Design review of a nanobody against an Actinomycetes mRNA interferase

The target is an mRNA interferase from Actinomycetes, with this sequence: MRRGEIHLADLGDPVGDEQALARPVLVLSAQPWLDSRPPVVAVVPITRTPGESPTHVEIEPGGSGLAATSYAKCEDLRAISPERLGRHFGIADDVVMTRIELITKRLLGLS

The starting nanobody, numbered sequentially rather than by an antibody scheme: QVQLQESGGGLVQAGGSLRLSCAASGNSFSGDQFGWYRQAPGKEREFVAAISFLFRTAYADSVKGRFTISRDNAKNTVYLQMNSLKPEDTAVYYCASDLGDYWGQGTQVTVSS

Modelled complex:
């Protein structure tokens, strides 16, 4: 498992009008942590729904393996068991990762 | 990439039962989520049921208690067991994966009164 990989994840109970049990997530945990066979990994859920939030990061199709323009919701950062990770879609590019890192640092009050 | 083919549709009397199958081919069936959707003439396509790769399930309120979604990872197949069928269940039923990115061609279900 590599940092920046995009997987289908079973995140549990749907919220609101969601009918799907699983949705794409971006793996954000540091690579040394991922290499340690960790009990949980940090992920950022991805949505197809465009939002106006400054904490969303756009991800284009291509290397991401996503079928359409999608949005990483950095404010929805969570830790999940790796057992909840399913299909590997692809990997986010460095520009996307840099944006997510910057926003996540701000959201957590780190620098 | 997933290719989906539905089968098992047909004509059935109200109160009857029918089992739909969705054969999947492509990358990683066991890591994917699948769902059944339906579309009646002149209506929007609606959600029927979903099953995750962890075997968690969800159903539309209109089918709870009557329909059961299941999967067989050894056969790369998703099923929809439809019991206590009503004329309102008449529709083309579609299998879908990856949050609706991949769809089958559909199978017609007709429930006669």
């Amino acid at each position: 498992m590599r940092r920046g990989e995009i997987h289908l994840a079973d995140l549990g109970d749907p919220v609101g009008d969601e009918q799907a049990l699983a949705r794409p997530v971006l793996v954000l945990s540091a690579q040394p942590w991922l290499d340690s066979r960790p009990p949980v990994v940090a992920v950022v859920p991805i949505t197809r729904t465009p939002g106006e939030s400054p904490t969303h990061v756009e991800i284009e199709p291509g290397g991401s393996g996503l079928a359409a323009t999608s949005y990483a919701k950095c404010e929805d950062l969570r830790a999940i068991s790796p057992e909840r990770l399913g299909r590997h879609f692809g990997i986010a590019d460095d520009v996307v990762m840099t944006r997510i890192e910057l926003i996540t640092k701000r959201l957590l009050g780190l620098s | 990439q997933v290719q989906l083919q539905e089968s098992g549709g047909g004509l059935v009397q109200a109160g009857g039962s029918l089992r739909l199958s969705c054969a999947a081919s492509g990358n990683s069936f066991s890591g994917d989520q699948f769902g059944w959707y339906r579309q009646a003439p002149g209506k929007e396509r609606e959600f029927v049921a979903a099953i995750s790769f962890l075997f968690r399930t969800a159903y539309a309120d209109s089918v709870k208690g009557r329909f059961t979604i299941s999967r067989d990872n050894a056969k790369n197949t998703v099923y929809l067991q439809m019991n206590s069928l009503k004329p309102e269940d008449t529709a083309v039923y579609y299998c879908a994966s990856d949050l609706g990115d991949y769809w089958g061609q559909g199978t017609q279900v007709t429930v006669s009164s």

All structures and changes in binding described here are computed, and none has been confirmed by measurement.

Following Arg56His in CDR2, the target is predicted to be bound about as well as by the starting design, which remains the baseline. The arginine forms a salt bridge with target Asp10 but lies near the like charge of target Arg84. Histidine hydrogen-bonds to Asp10 without that repulsion, so loss and relief may cancel.

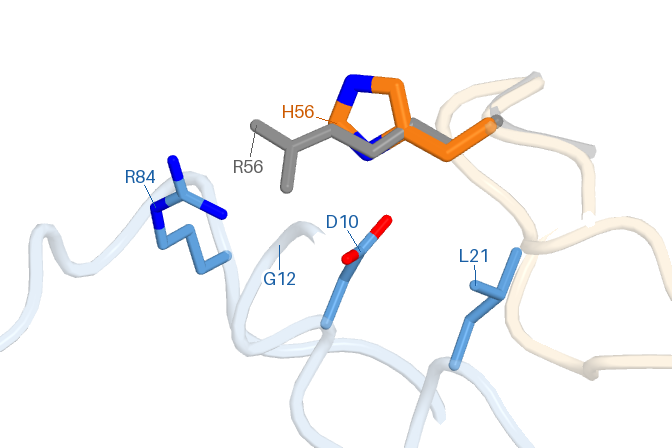
Arg56His near target Asp10 and Arg84, with the old side chain in gray, the new one in orange and target residues in blue. Dashes in these pictures mark polar contacts in a single prediction; the text counts only contacts that most of the models share.

Gly31Thr + Ser52Met + Asp101Gln is predicted to weaken binding greatly, and no reliable complex emerges. In the baseline, Gly31 shares a backbone hydrogen bond with target Arg87, Ser52 hydrogen-bonds to target Asp10, and Asp101 pairs with target Arg48. Losing the latter two polar groups could be costly, but the substitutions cannot be judged separately.

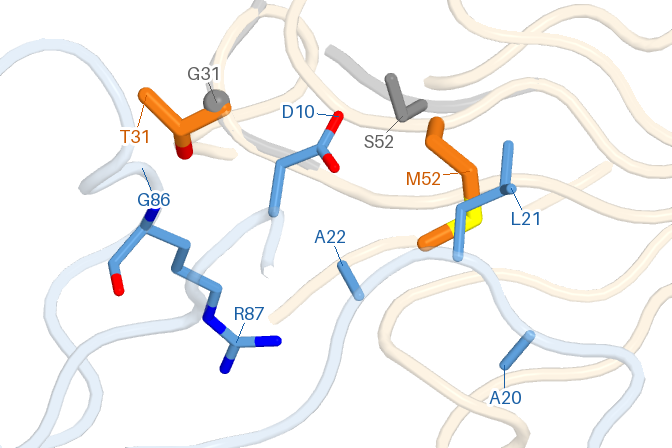
Ser52Met and Gly31Thr laid onto the earlier pose, near target Asp10, Leu21 and Arg87.

The sequence containing Gly31Tyr, in CDR1, is expected to bind about as tightly as the baseline and is not adopted. The backbone bond to target Arg87 survives, the ring rests against target Gly86 and Arg87, and binder Ser28 also reaches Arg87. There is evidently room here, but filling it brings no clear gain.

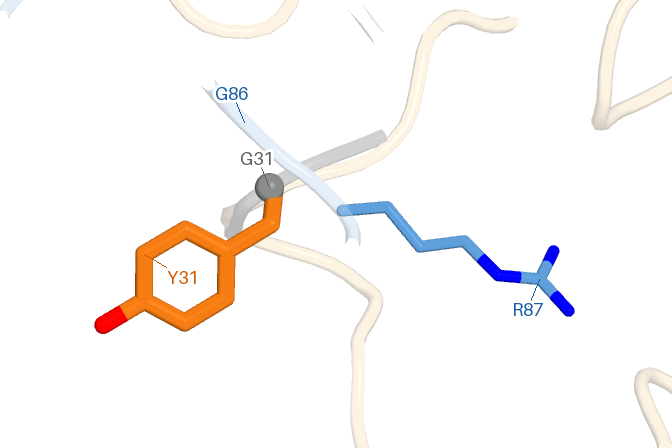
Gly31Tyr beside target Gly86 and Arg87.

The complex bearing Arg56Pro is likely far looser than the baseline's, and cannot be modelled with confidence. Unlike arginine or histidine, proline offers target Asp10 no polar partner, and its ring may also distort CDR2.

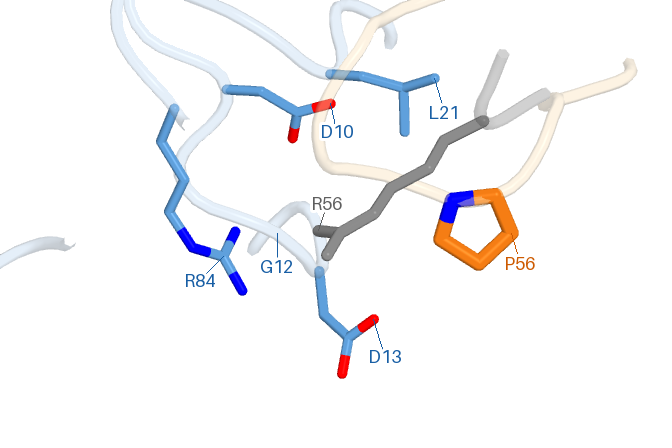
Arg56Pro laid onto the earlier pose, near target Asp10, Gly12 and Arg84.

Following Leu54Trp, predicted binding is far worse, with no dependable placement on the target. This CDR2 leucine lies against target Asp10 and Arg84, where the much larger indole may not fit.

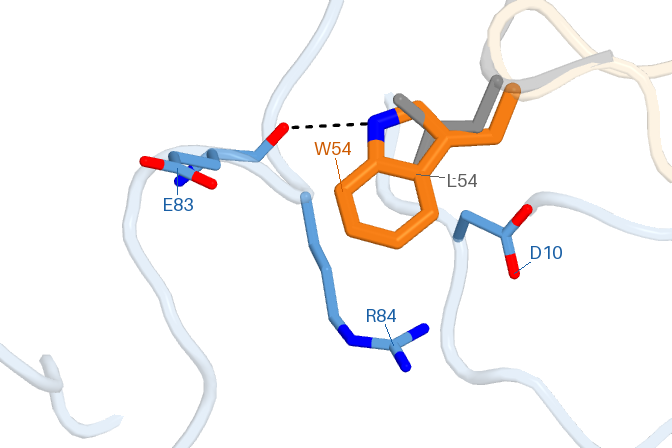
Leu54Trp near target Asp10, Glu83 and Arg84.

Gly100Arg, in CDR3, is predicted to strengthen binding and becomes the baseline. Glycine makes no lasting contact, and arginine only grazes target Glu18, too little to explain the gain. A positive charge may simply suit the acidic loop holding target Asp17 and Glu18.

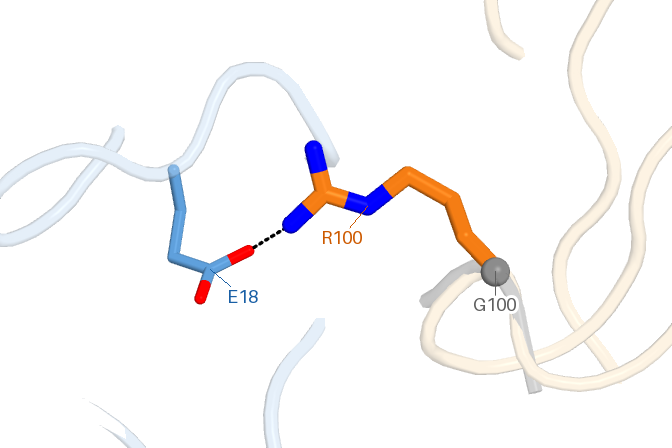
Gly100Arg near target Glu18.

The sequence containing Tyr102Glu is expected to bind more loosely and is set aside. The CDR3 tyrosine brushes target Arg87, whereas glutamate finds no stable partner. Binder Asp98 already pairs with that arginine, which may leave little use for another acid.

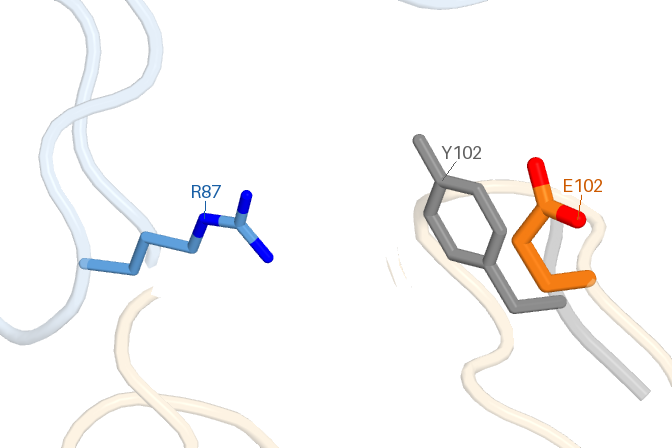
Tyr102Glu near target Arg87.

The complex bearing Asn27Gln is likely about as tight as the baseline's, so asparagine stays. This CDR1 residue loses only a glancing contact with target Arg87, which appears to contribute little.

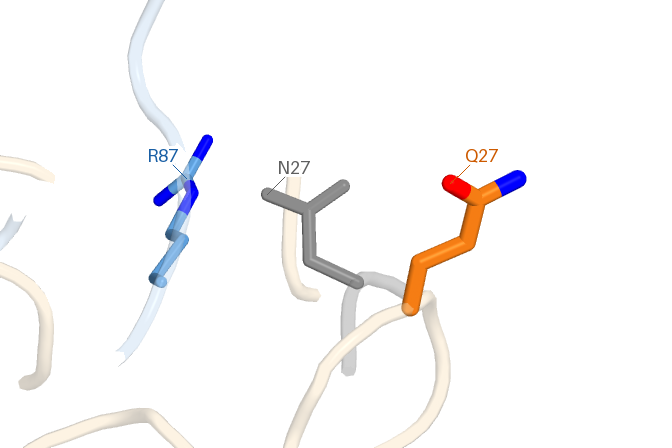
Asn27Gln near target Arg87.

Following Arg56Phe, the target is predicted to be bound less well than by the baseline. The ring keeps arginine's contact with target Gly12 but leaves target Asp10, and a new backbone hydrogen bond from binder Leu54 to Asp10 does not make up the loss. With the histidine and proline results, this suggests that position 56 needs a side chain able to donate a hydrogen bond to that acid.

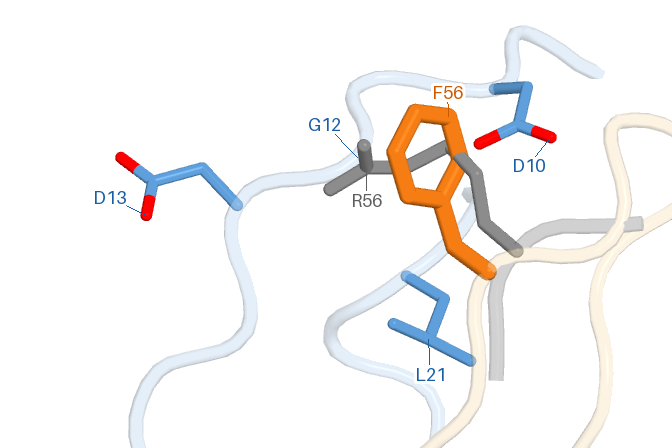
Arg56Phe near target Asp10, Gly12 and Asp13.

Phe53Asp is predicted to weaken binding severely and yields no trustworthy pose. This CDR2 phenylalanine covers target Leu8, Ala9 and Asp10 on one side and Arg84, Leu85 and Gly86 on the other. Aspartate probably fails both by leaving that surface unfilled and by bringing a negative charge close to Asp10.

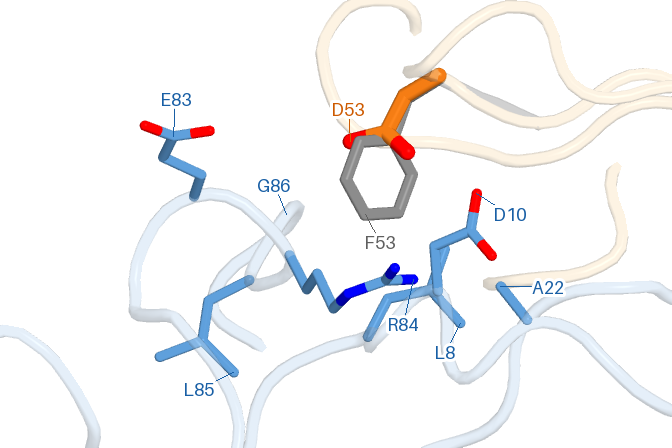
Phe53Asp laid onto the earlier pose, among target Leu8, Asp10, Arg84, Leu85 and Gly86.

The sequence containing Gln33Leu, in CDR1, is expected to bind with roughly unchanged tightness and is not kept. Glutamine lies along target Ala20 to Ala22 and hydrogen-bonds to the backbone of Leu21 and Ala22. Leucine gives up those bonds but still presses on both residues, while the binder's framework Phe47 shifts from target Gln19 to Glu18. Hydrophobic contact seems able to replace the polar bonds.

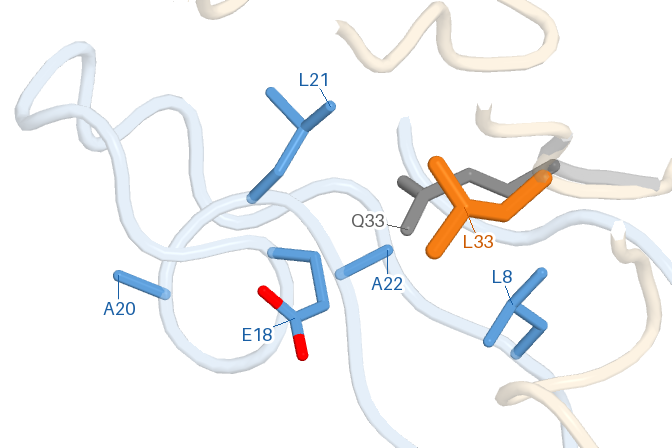
Gln33Leu near target Ala20, Leu21 and Ala22.

The complex bearing Leu54Ala is likely looser than the baseline's. Alanine loses target Arg84 and scarcely reaches target Asp10, and a new salt bridge between binder Asp32 and target Arg87 does not compensate. Since tryptophan also fares badly, the site appears to favor a medium-sized side chain.

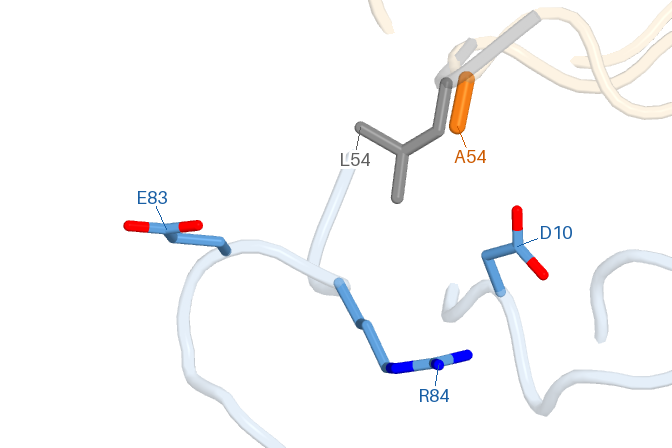
Leu54Ala near target Asp10 and Arg84.

Following Gln33Lys, predicted binding is worse. Lysine keeps a hydrogen bond to the backbone of target Ala22 but loses the one to Leu21 and the packing along that stretch, even as binder Arg56 escapes target Arg84. Glutamine and leucine both fit closely here, so the lost packing, perhaps with the added charge, is a plausible cause.

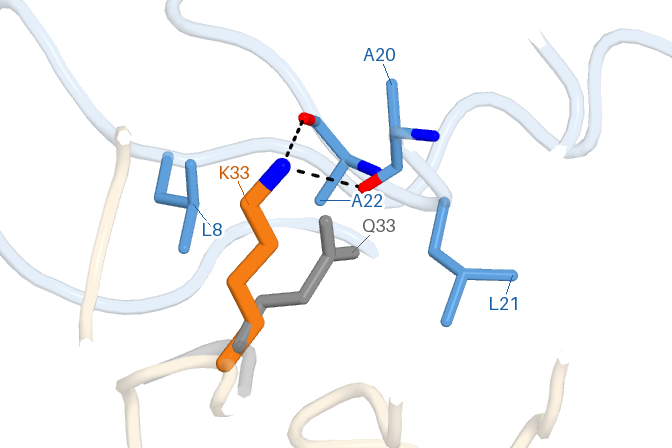
Gln33Lys near target Ala20, Leu21 and Ala22.

Gly31Thr + Thr57Val + Asp98Leu is predicted to weaken binding, and the baseline stands. Thr31 keeps the backbone bond to target Arg87 and adds contact with target Gly86, while CDR2 position 57 skims target Leu21 as before. Leu98 in CDR3 still lies against Arg87 but cannot form aspartate's salt bridge. That is the clearest loss, though this design does not isolate it.

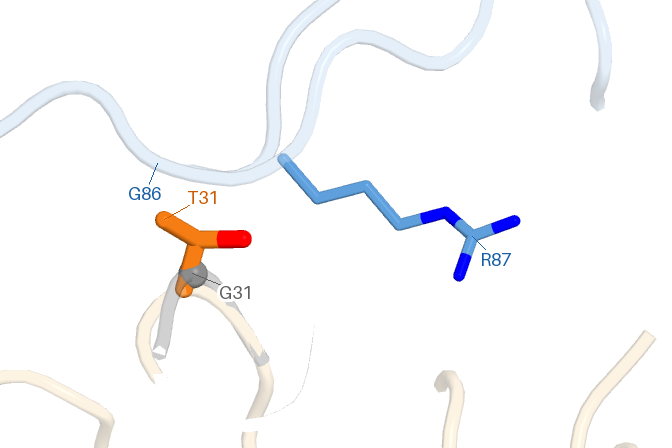
Gly31Thr beside target Gly86 and Arg87.

The sequence containing Ser52Leu is expected to bind more loosely. Leucine touches target Asp10, Leu21 and Ala22 but forfeits serine's hydrogen bond to Asp10. Binder Phe47 and Ala58 lose their contacts with target Gln19 and Leu21, although binder Arg56 gains a bond to the backbone of target Asp13. A bulky nonpolar group probably crowds this CDR2 site, which would also fit the earlier design containing methionine.

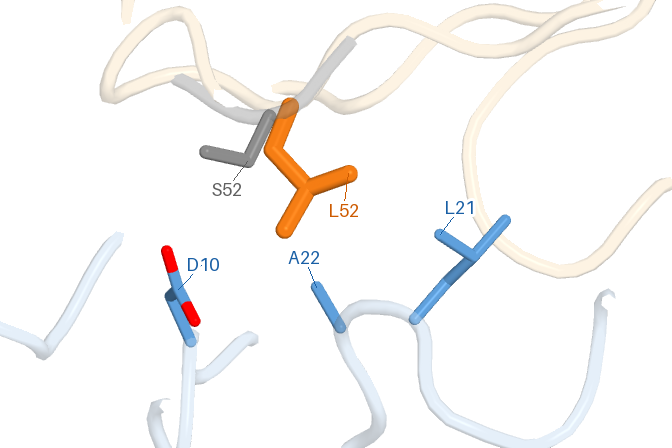
Ser52Leu among target Asp10, Leu21 and Ala22.

The complex bearing Ser52Asn + Ala58Lys + Asp98Gly is likely far tighter, and all three substitutions join Arg100 in the baseline. Asn52 preserves serine's hydrogen bond to target Asp10 and its contact with target Leu21. Lys58 in CDR2 keeps alanine's contact with Leu21 and extends to target Glu18, lying against it and hydrogen-bonding to its backbone. Gly98 surrenders the salt bridge to target Arg87, but binder Asp32 forms one instead, so Asp98 is not indispensable.

Nearby, binder Gln33 trades packing on target Leu21 for Leu8, and binder Phe53 and Arg56 ease off target Asp10 and Gly12, respectively. Lysine's reach into the acidic loop is an appealing explanation, but no single substitution can be credited.

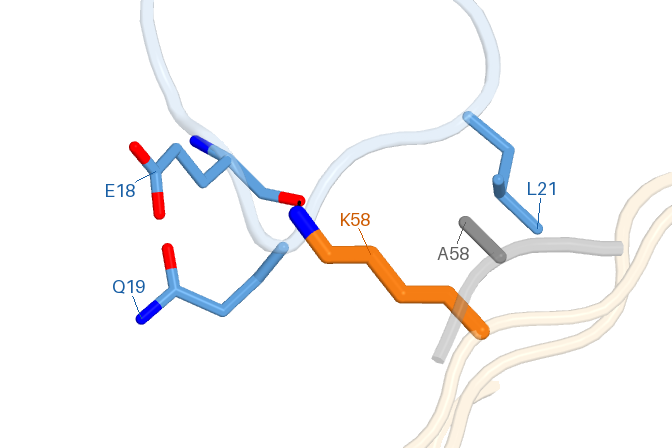
Ala58Lys near target Glu18, Gln19 and Leu21.

Following Tyr102Glu on this baseline, the target is predicted to be bound better, and the substitution is carried forward. Where tyrosine only brushes target Arg87, glutamate now forms a salt bridge. Binder Asp101 moves from Arg87 to pair with target Arg48 and rest against target Ala67, so each acid has its own arginine. The reversal from the earlier result may reflect the removal of Asp98, though positions 52 and 58 have changed too.

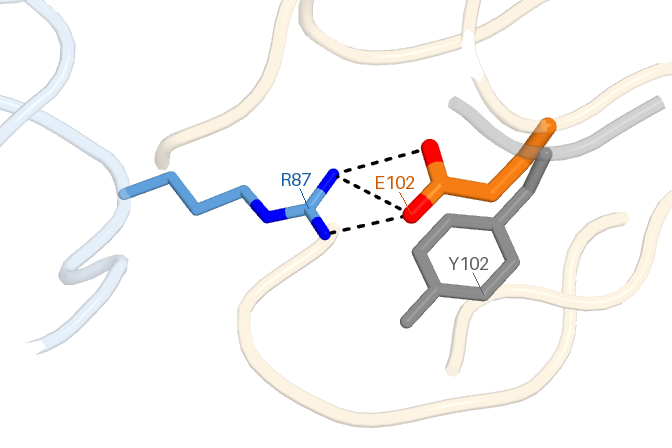
Tyr102Glu beside target Arg87.

Asp32Ser + Lys58Leu + Glu102Arg is predicted to weaken binding sharply. Both salt bridges to target Arg87 disappear, as Ser32 makes only faint contacts and Arg102 holds none. Leu58 lies against target Glu18, Gln19 and Leu21 but lacks lysine's hydrogen bond. Binder Arg100 also loses the salt bridge it has by now formed with target Asp17, and binder Gln33 its packing on target Ala22. Poorer charge matching is a likely cause, though the individual shares are unknown.

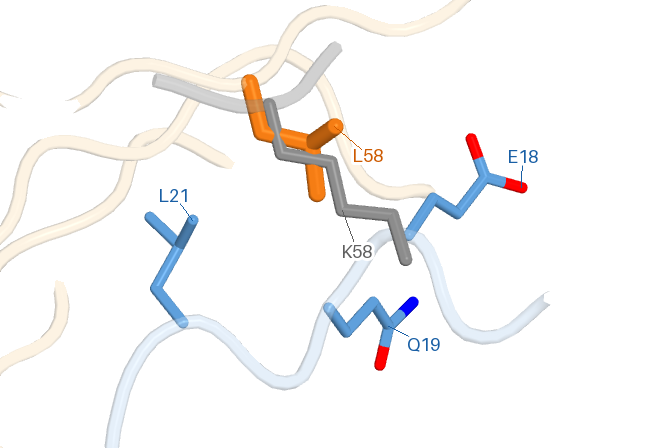
Lys58Leu near target Glu18, Gln19 and Leu21.

The sequence containing Leu99Ile, in CDR3, is expected to bind more loosely and is not retained. Leucine sits against target Pro24 and Phe89, while isoleucine keeps Pro24 but exchanges Phe89 for Arg48. The contact of binder Phe47 with target Gln19 and the bridge from binder Arg100 to target Asp17 are also lost. Branching nearer the backbone seems to fit less well and may shift the loop.

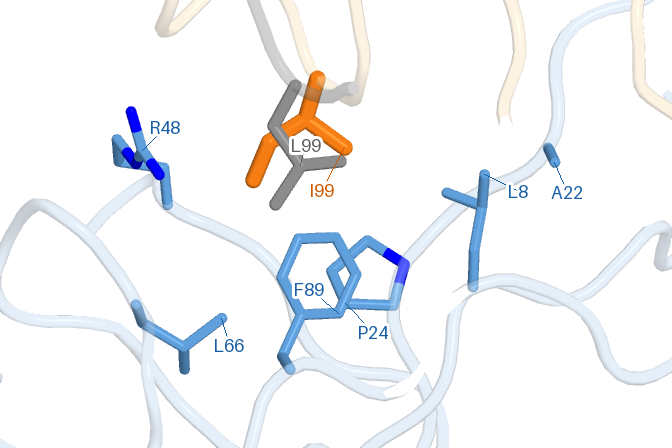
Leu99Ile among target Pro24, Arg48 and Phe89.

The best design carries Ser52Asn + Ala58Lys + Asp98Gly + Gly100Arg + Tyr102Glu and is predicted, with a confidently modelled interface, to bind far better than the start: QVQLQESGGGLVQAGGSLRLSCAASGNSFSGDQFGWYRQAPGKEREFVAAINFLFRTKYADSVKGRFTISRDNAKNTVYLQMNSLKPEDTAVYYCASGLRDEWGQGTQVTVSS

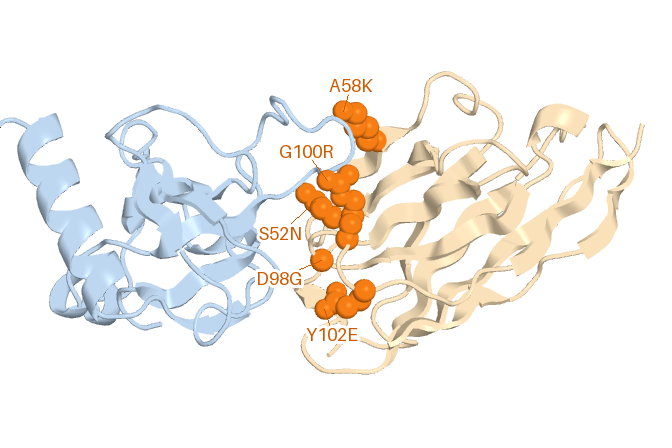
The final complex, with the target in pale blue, the binder in pale orange and side chains that differ from the start as orange spheres.

The predictions favor a binder with closely fitted hydrophobic side chains: phenylalanine at 53 against target Leu8, Ala9 and Arg84 to Gly86, leucine at 54 beside target Asp10, and leucine at 99 against target Pro24 and Phe89. Asp10 also favors hydrogen-bond donors, with compact serine or asparagine at binder position 52 and arginine or histidine at 56. Position 33 takes glutamine or leucine along target Leu21 and Ala22, while 27 and 31 appear more forgiving.

Around these contacts, the predictions favor matched charges. Binder Lys58 and Arg100 face the target's Asp17 to Gln19 loop, binder Asp32 and Glu102 pair with target Arg87, and binder Asp101 pairs with target Arg48. They disfavor an acid at 53, a much larger or smaller residue at 54, nonpolar replacements at 52 or 56, lysine at 33 and isoleucine at 99. An added acid seems to help only where it can reach a partner, so each charge is best judged together with its neighbors.